Design review: a nanobody against a YlbF family regulator

The target was a YlbF family regulator from Bacillaceae: MSENLFQAAYYFDKVFRESKEYKSLQRLCNELNTDPEAKQILNQMNHLNSQLQQKQMMGQEIRQQEVEALQNMEAVAQQNEKIKRMMEADHQVNMLLLELNKIISKPLEELYEQLVGNAGSRFR

The starting nanobody (VHH) was: QVQLVESGGGLVQPGGSLRLSCAASGFDFSYYYMNWVRQPPGKGLEWVSDISPSGSIATYVDSVEGRFTIIRDNDKKMVYLQMTSLKTEDTAVYYCAKDNGGFFFRTLDHEGQGTQVTVSS

Structure prediction before any mutation:
């Protein structure tokens, strides 16, 4: 196992924690921790999402009433300014991670492009 | 198997409009955020827009806000990107993509073959 790669990954963790995207999300999470009403909404969102992800992992169909529950929860979240801002910050972090994953996976993509052409998904 | 098929690309002049379409099949479409991403010539992928499962929440990269509109039709399992006031920097292959589900920490896991948009005089 390449210890130098893991040292680089730990250094990345340090640098990532200092990024403006991460710090913005961290600040908004801290603000949510001191707002009981917003935290309750966030907990309800997480609970619903976890239930539906478990159903999908088990091969179970998502029912219409569960789709309606998702829609209602989206409306509730849209009405809470702190949750809206946190979701926007979460999105920015996810976009940063998408770009970084492209950098990390590029050497493998180049090897397989030379060998067999473009064989994989652009996002994997 | 997840399938996403983009269409509606083409050649337009600056200031013009196009509407991209994406037909989805093989998954519970109404559960997932749907996305548009683009790849300009010689550059990496750039995220453009997403839309919530219900279609009620749409977000955009700053450079297209006010000019592009993402819409979904859950009955037809379709996603659209209405593009107006197109600029030469909007030239790219546009891909429709789905995420892995949920409200937070969403990563993209599938995309279509793409549709070419070229904005030039």
């Amino acid at each position: 196992m390449s210890e130098n790669l893991f040292q680089a990954a730990y250094y990345f963790d340090k640098v990532f924690r200092e990024s403006k995207e991460y710090k913005s999300l961290q600040r908004l999470c801290n603000e949510l921790n001191t707002d009981p009403e917003a935290k309750q909404i966030l907990n309800q969102m997480n609970h619903l999402n976890s239930q539906l992800q478990q159903k999908q992992m088990m091969g179970q169909e998502i029912r219409q009433q569960e789709v309606e529950a998702l829609q209602n929860m989206e409306a509730v979240a849209q009405q809470n300014e702190k949750i809206k801002r946190m979701m926007e910050a979460d999105h920015q972090v996810n976009m940063l991670l998408l770009e970084l994953n492209k950098i990390i996976s590029k050497p493998l993509e180049e090897l397989y492009e030379q060998l067999v052409g473009n064989a994989g998904s652009r996002f994997r | 198997q997840v399938q996403l098929v983009e269409s509606g690309g083409g050649l337009v002049q600056p200031g013009g409009s196009l509407r991209l379409s994406c037909a989805a099949s093989g998954f519970d479409f109404s559960y997932y955020y749907m996305n548009w991403v683009r790849q300009p010539p010689g550059k990496g992928l750039e995220w453009v827009s997403d839309i919530s499962p219900s279609g009620s929440i749409a977000t955009y990269v700053d450079s297209v806000e006010g000019r592009f509109t993402i819409i979904r039709d859950n009955d037809k399992k379709m996603v659209y990107l209405q593009m107006t006031s197109l600029k030469t920097e909007d030239t790219a292959v546009y891909y429709c993509a789905k995420d892995n589900g949920g409200f937070f920490f969403r990563t993209l896991d599938h995309e279509g073959q793409g549709t070419q948009v070229t904005v030039s005089s």

The site spanned target helices and the C-terminal tail. Binder F103 and F104 lay against a largely hydrophobic patch around target M45, binder S52, S54 and S56 hydrogen-bonded to target E74, and the nanobody framework cradled target F123. Numbering is sequential along each chain, not by an antibody scheme, and all changes were to the binder. Every structure and binding outcome here was computed, with nothing measured.

The first variant, S52R with P53E and S54F, underperformed the starting design in silico and was dropped. S52 and S54 had hydrogen-bonded to target E74, and larger replacements may have crowded it, although no reliable complex emerged to show this.

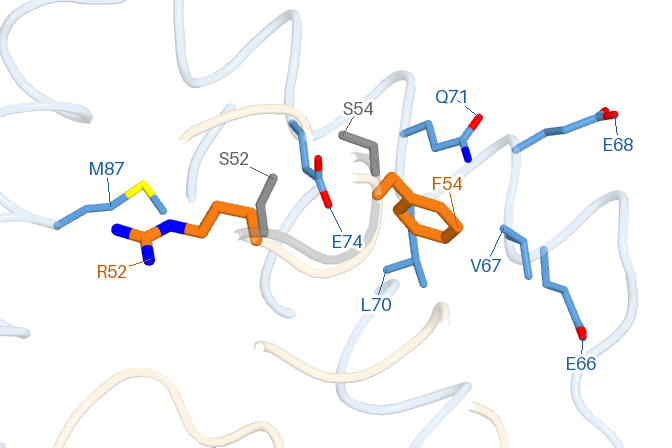
S54F and S52R overlaid on the earlier pose near target Q71 and E74, with old side chains gray, new ones orange and target residues blue. In every panel, a dashed line is a polar contact in that particular model; a bond that most other predictions lack is treated as absent in the text.

Y31L was predicted to bind more tightly and became the baseline. The tyrosine had hydrogen-bonded to target N49 and touched L52, Q56 and L70. Leucine instead met target I62, while binder P53 gained contact with target L70, suggesting that better hydrophobic fit outweighed the lost bond.

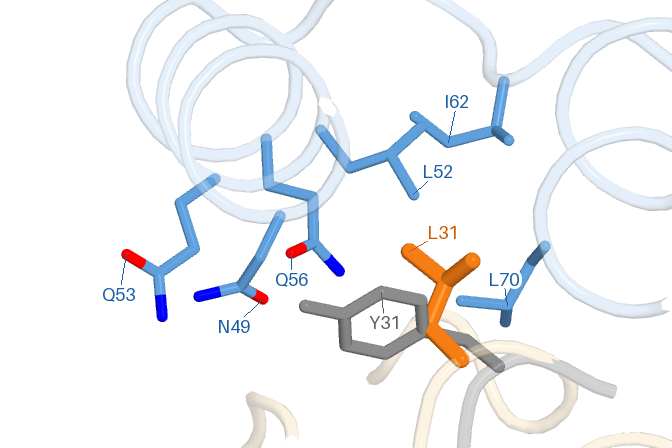
Y31L among target N49, Q56, I62 and L70.

S56A left predicted binding about level and was not kept. In this baseline serine only grazed target E74, as did alanine, so the hydroxyl seemed dispensable.

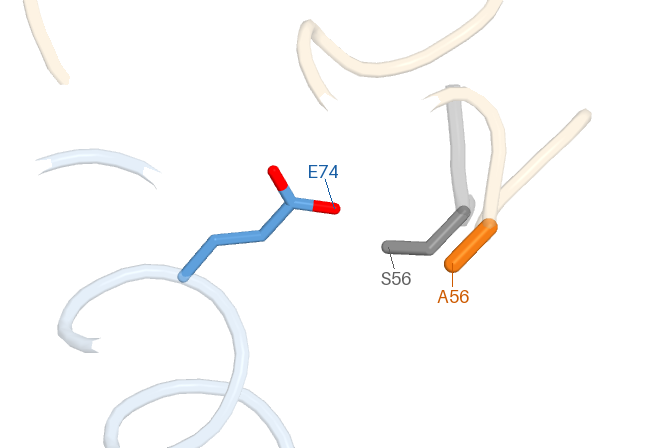
S56A beside target E74.

Together, G102H, F104N and F105N were predicted to diminish binding sharply, leaving no dependable pose. F104 had rested on target L42, M45, M86, M87 and D90, a mostly greasy surface that probably suited asparagine poorly. The backbone hydrogen bonds from binder G102 to target N49 and from binder F105 to target D90 may also have suffered.

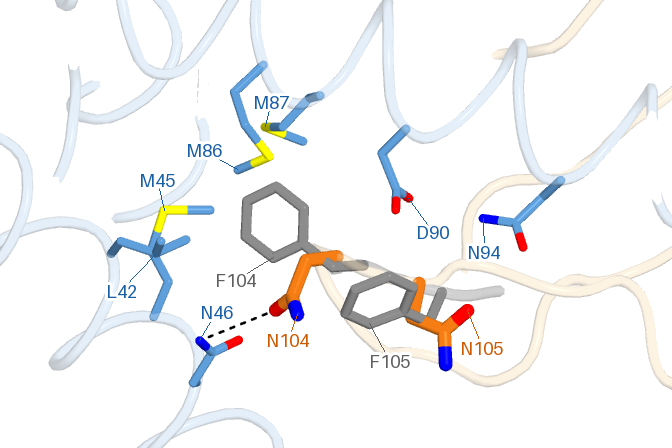
F104N and F105N near target L42, M86 and D90.

S30D made no appreciable difference in silico and was set aside. Serine had skimmed target V67 and L70, and aspartate skimmed only L70, consistent with a peripheral position that tolerated charge.

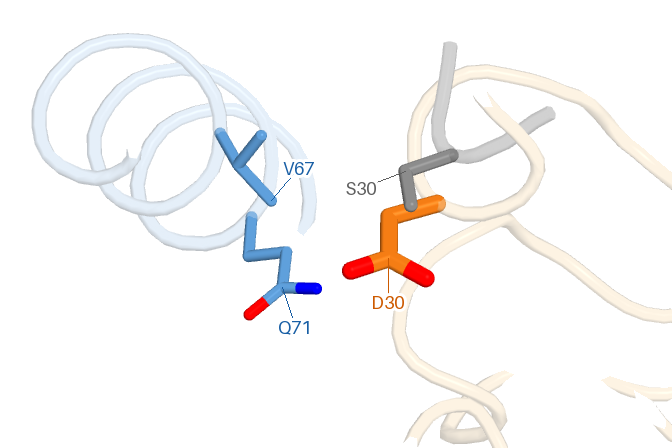
S30D near target V67 and Q71.

With A58T, predicted binding was essentially unchanged, and the baseline stood. Neither residue made a consistent target contact, and a backbone hydrogen bond between binder R106 and target N94 disappeared without evident cost.

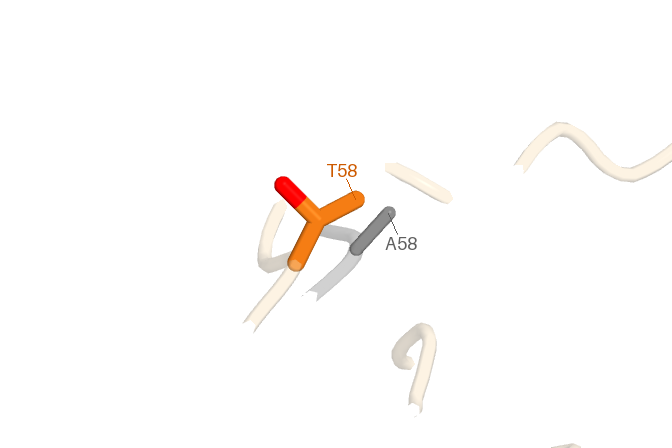
A58T, with no target residue close enough to draw.

The combination of L31W, S52G and S54T was far less likely to bind, by the model, which could not place it reliably. Glycine removed a hydroxyl that had bonded to target E74, threonine added a branch beside the same glutamate, and tryptophan added bulk near target I62. Any of these could have contributed.

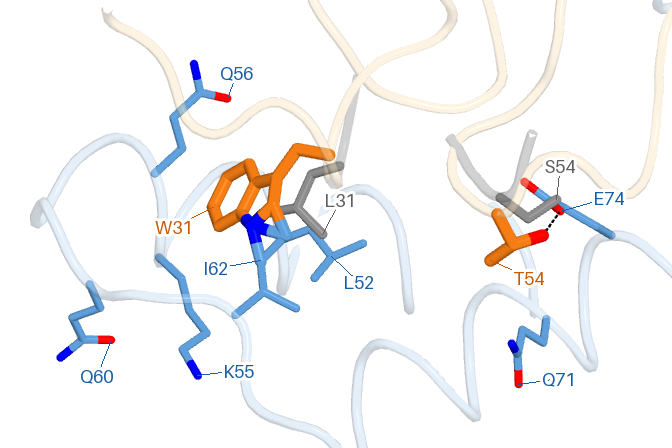
L31W and S54T near target I62, Q71 and E74.

F104L was predicted to bind more weakly than the baseline and yielded no trustworthy complex. Leucine preserved hydrophobicity, but this baseline may have depended on the broader ring to span target L42, M45, M86 and M87.

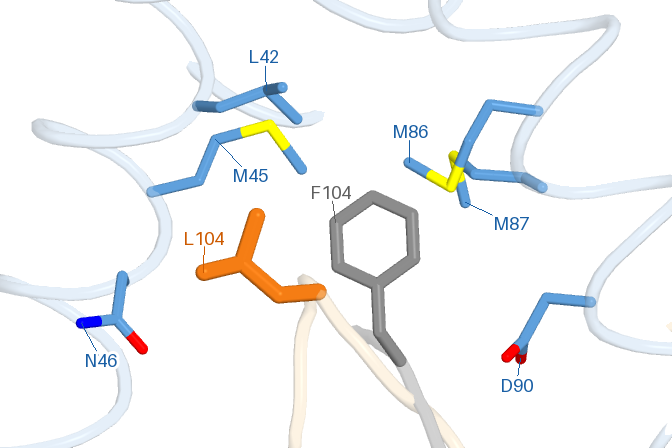
F104L facing target L42, M45, M86 and M87.

Predicted binding was much weaker with I57A, F103S and R106K, and the pose was unresolved. I57 had leaned on target Q78, and F103 on target M45, L70 and M73, so shrinking both plausibly stripped away nonpolar packing. The effect of replacing R106, which had a backbone bond with target N94, could not be separated.

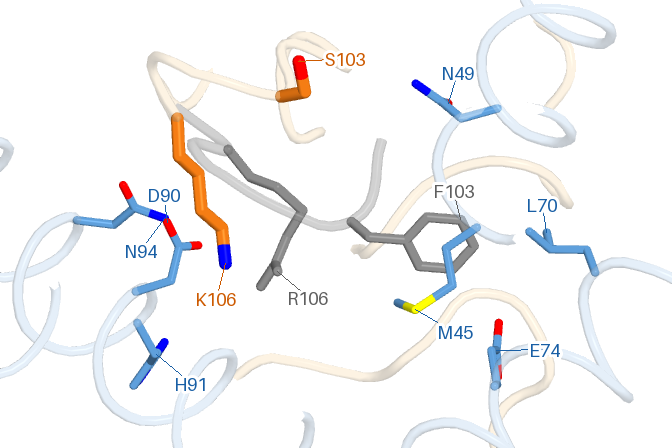
F103S and R106K overlaid on the earlier pose near target M45, L70 and N94.

L108G alone underperformed badly in silico, with no convincing placement. Leucine's light contact with target L98 and F123 did not explain so large a loss. Glycine may have loosened the binder's long CDR3 loop.

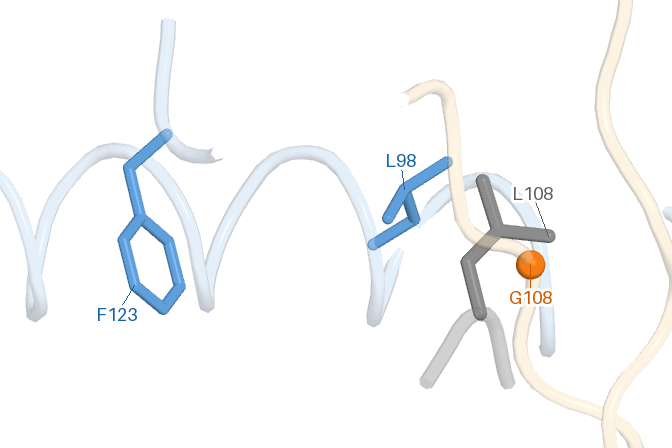
L108G near target L98 and F123.

A variant carrying G102K, F103N and R106H was predicted to bind far more weakly and had no reliable pose. It swapped the ring against target M45, L70 and M73 for a polar amide, a likely liability, while also replacing residues with backbone bonds to target N49 and N94.

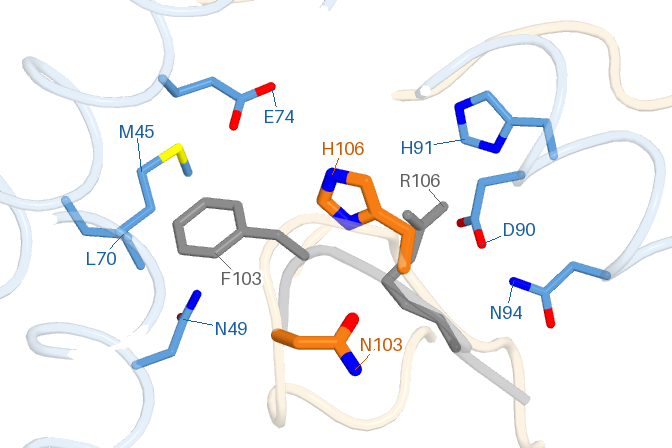
F103N and R106H near target M45, N49 and N94.

Combining S30G, F104L and R106K greatly diminished predicted binding and left the complex uncertain. S30 had been marginal, F104 had covered the patch around target M86, and R106 had bonded to target N94. F104L had already hurt this baseline, and its companions may have deepened the loss.

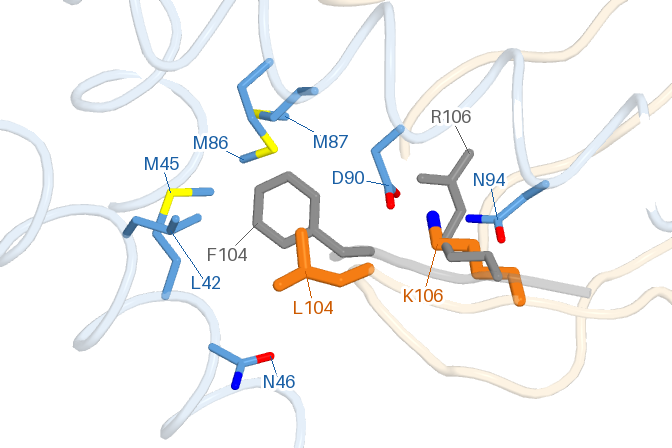
F104L and R106K near target M86, D90 and N94.

S52H, G102H and H110F made binding much less likely, by the model, and no clear arrangement emerged. H110 had only brushed target F123. The new histidines replaced small residues bonded to target E74 and N49, so crowding was a possible cause.

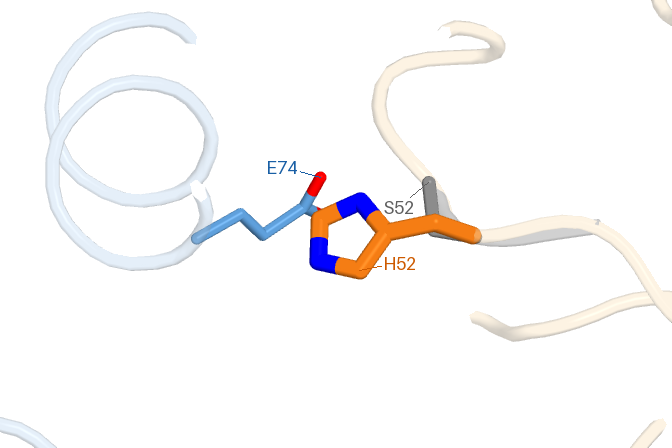
S52H overlaid on the earlier pose beside target E74.

P53G, I57L and A58T together outperformed the baseline in silico, and all were carried forward. The pose shifted. Where isoleucine had touched only target Q78, leucine reached E74, A77, Q78 and M87, and binder T58 formed backbone hydrogen bonds with target Q78 and K84. Glycine gave up proline's packing on target L70 and E74, perhaps letting the loop resettle. Binder W47 gained a hydrogen bond to target H91, while binder F104 left target M45. No single change could be credited, and A58T alone had been neutral.

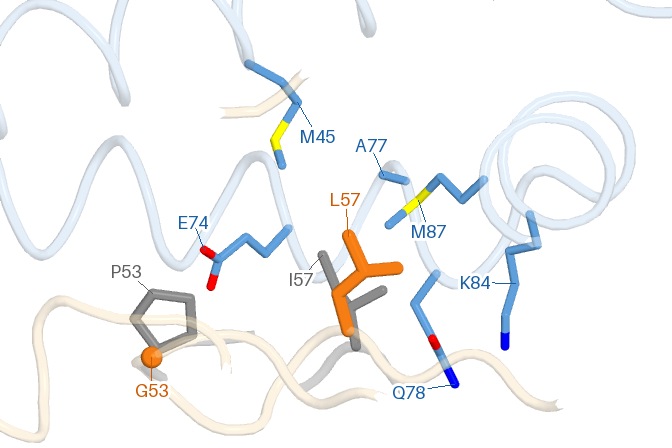
I57L and P53G near target E74, A77, Q78 and M87, with the old binder overlaid on the new pose.

Y32F, S52R and D109T were predicted to weaken binding greatly. Arginine traded serine's hydrogen bond for a salt bridge with target E74, phenylalanine settled against target Q56, and threonine lost aspartate's faint contact with target R124. However, the pose moved, parting binder L45 from target M95 and binder W47 from target E88. The local gains may have come at the expense of overall fit.

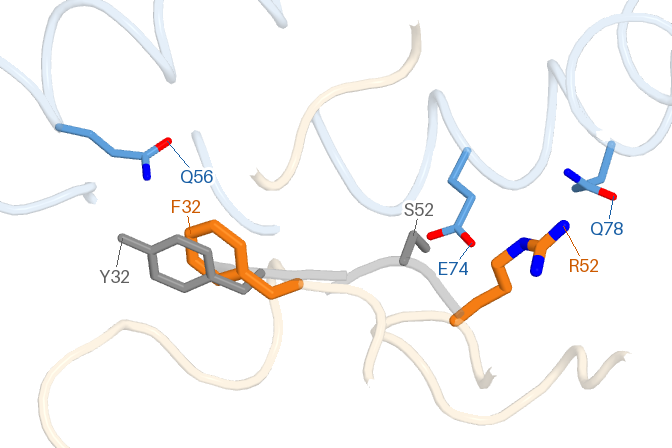
S52R and Y32F near target Q56, E74 and Q78.

F104L, tried on the current baseline, was predicted to boost binding and was kept. Phenylalanine had touched target L42, N46 and M86, whereas leucine touched only M86, so contacts alone did not explain the gain. Since the same change had hurt earlier, the shifted pose may have altered which size fitted here.

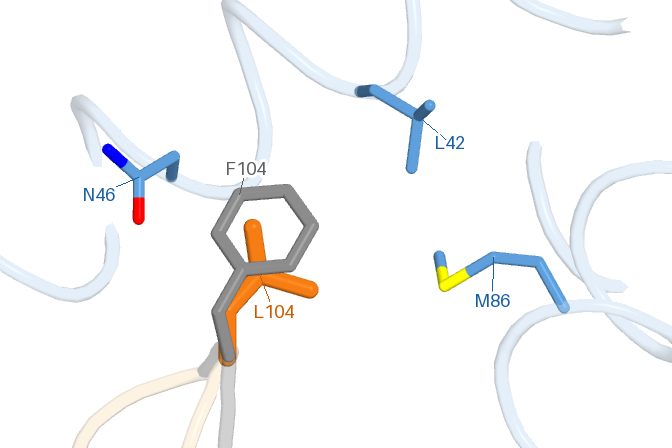
F104L beside target L42, N46 and M86.

L57T underperformed the new baseline by a wide margin in silico. Threonine kept target Q78 but lost E74, A77 and M87, and framework contacts with target M95 and E88 also went. A new backbone bond from binder G101 to target Q53 did not compensate, suggesting that leucine's nonpolar reach helped seat the binder.

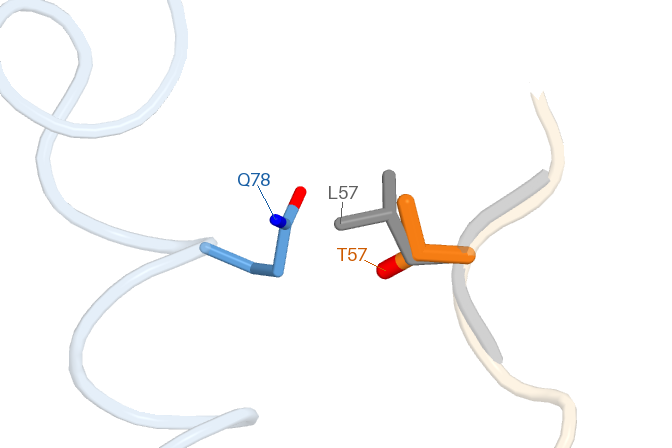
L57T beside target Q78, with the old binder overlaid on the new pose.

With L31Y, L57N and G101Y, predicted binding was far weaker and no pose could be trusted. The variant replaced the leucines lying against target Q56 and I62 and against target A77 and M87, and added bulk near target Q53. Earlier single changes made both leucine losses plausible causes.

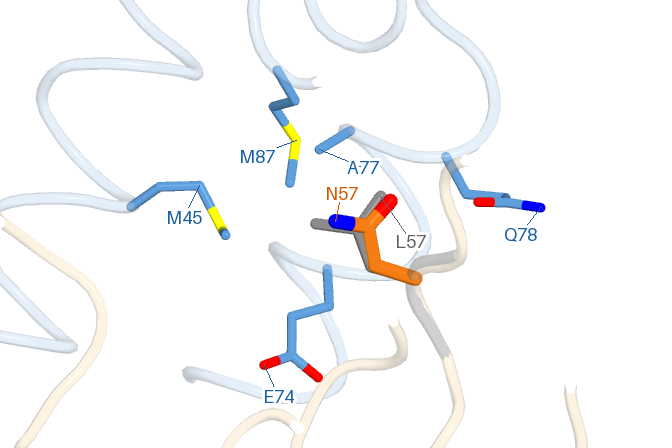
L57N overlaid on the earlier pose near target E74, A77, Q78 and M87.

The best design carried Y31L, P53G, I57L, A58T and F104L. It was predicted to bind far more tightly than the start, with a confidently modelled interface. Its sequence was: QVQLVESGGGLVQPGGSLRLSCAASGFDFSLYYMNWVRQPPGKGLEWVSDISGSGSLTTYVDSVEGRFTIIRDNDKKMVYLQMTSLKTEDTAVYYCAKDNGGFLFRTLDHEGQGTQVTVSS

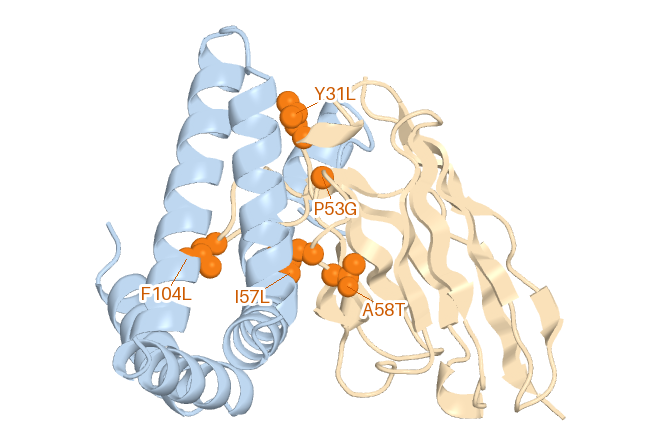
The final complex, with the target pale blue, the binder pale orange and side chains that differ from the start as orange spheres.

Overall, the predictions favored leucine at binder position 31, against target Q56 and I62, and at 57, against target A77, Q78 and M87, the latter accompanied by binder G53 and T58. They favored keeping small hydrogen-bond donors at binder 52 and 54 for target E74, and hydrophobic residues at 103 and 104 for the patch around target M45 and M86. The preferred size at 104 depended on the rest of the design, so a rejected change can merit retesting after a pose shifts. The best model also retained binder L108 and the framework contacts, with V37 and L45 on target F123, W47 on target H91, and Y95 and E111 on target R122. Binder positions 30 and 56 tolerated the single changes tried. The predictions disfavored threonine at 57 and glycine at 108 and, on the weaker evidence of combined changes, bulky residues at 52 or 102 and polar ones at 103 to 105.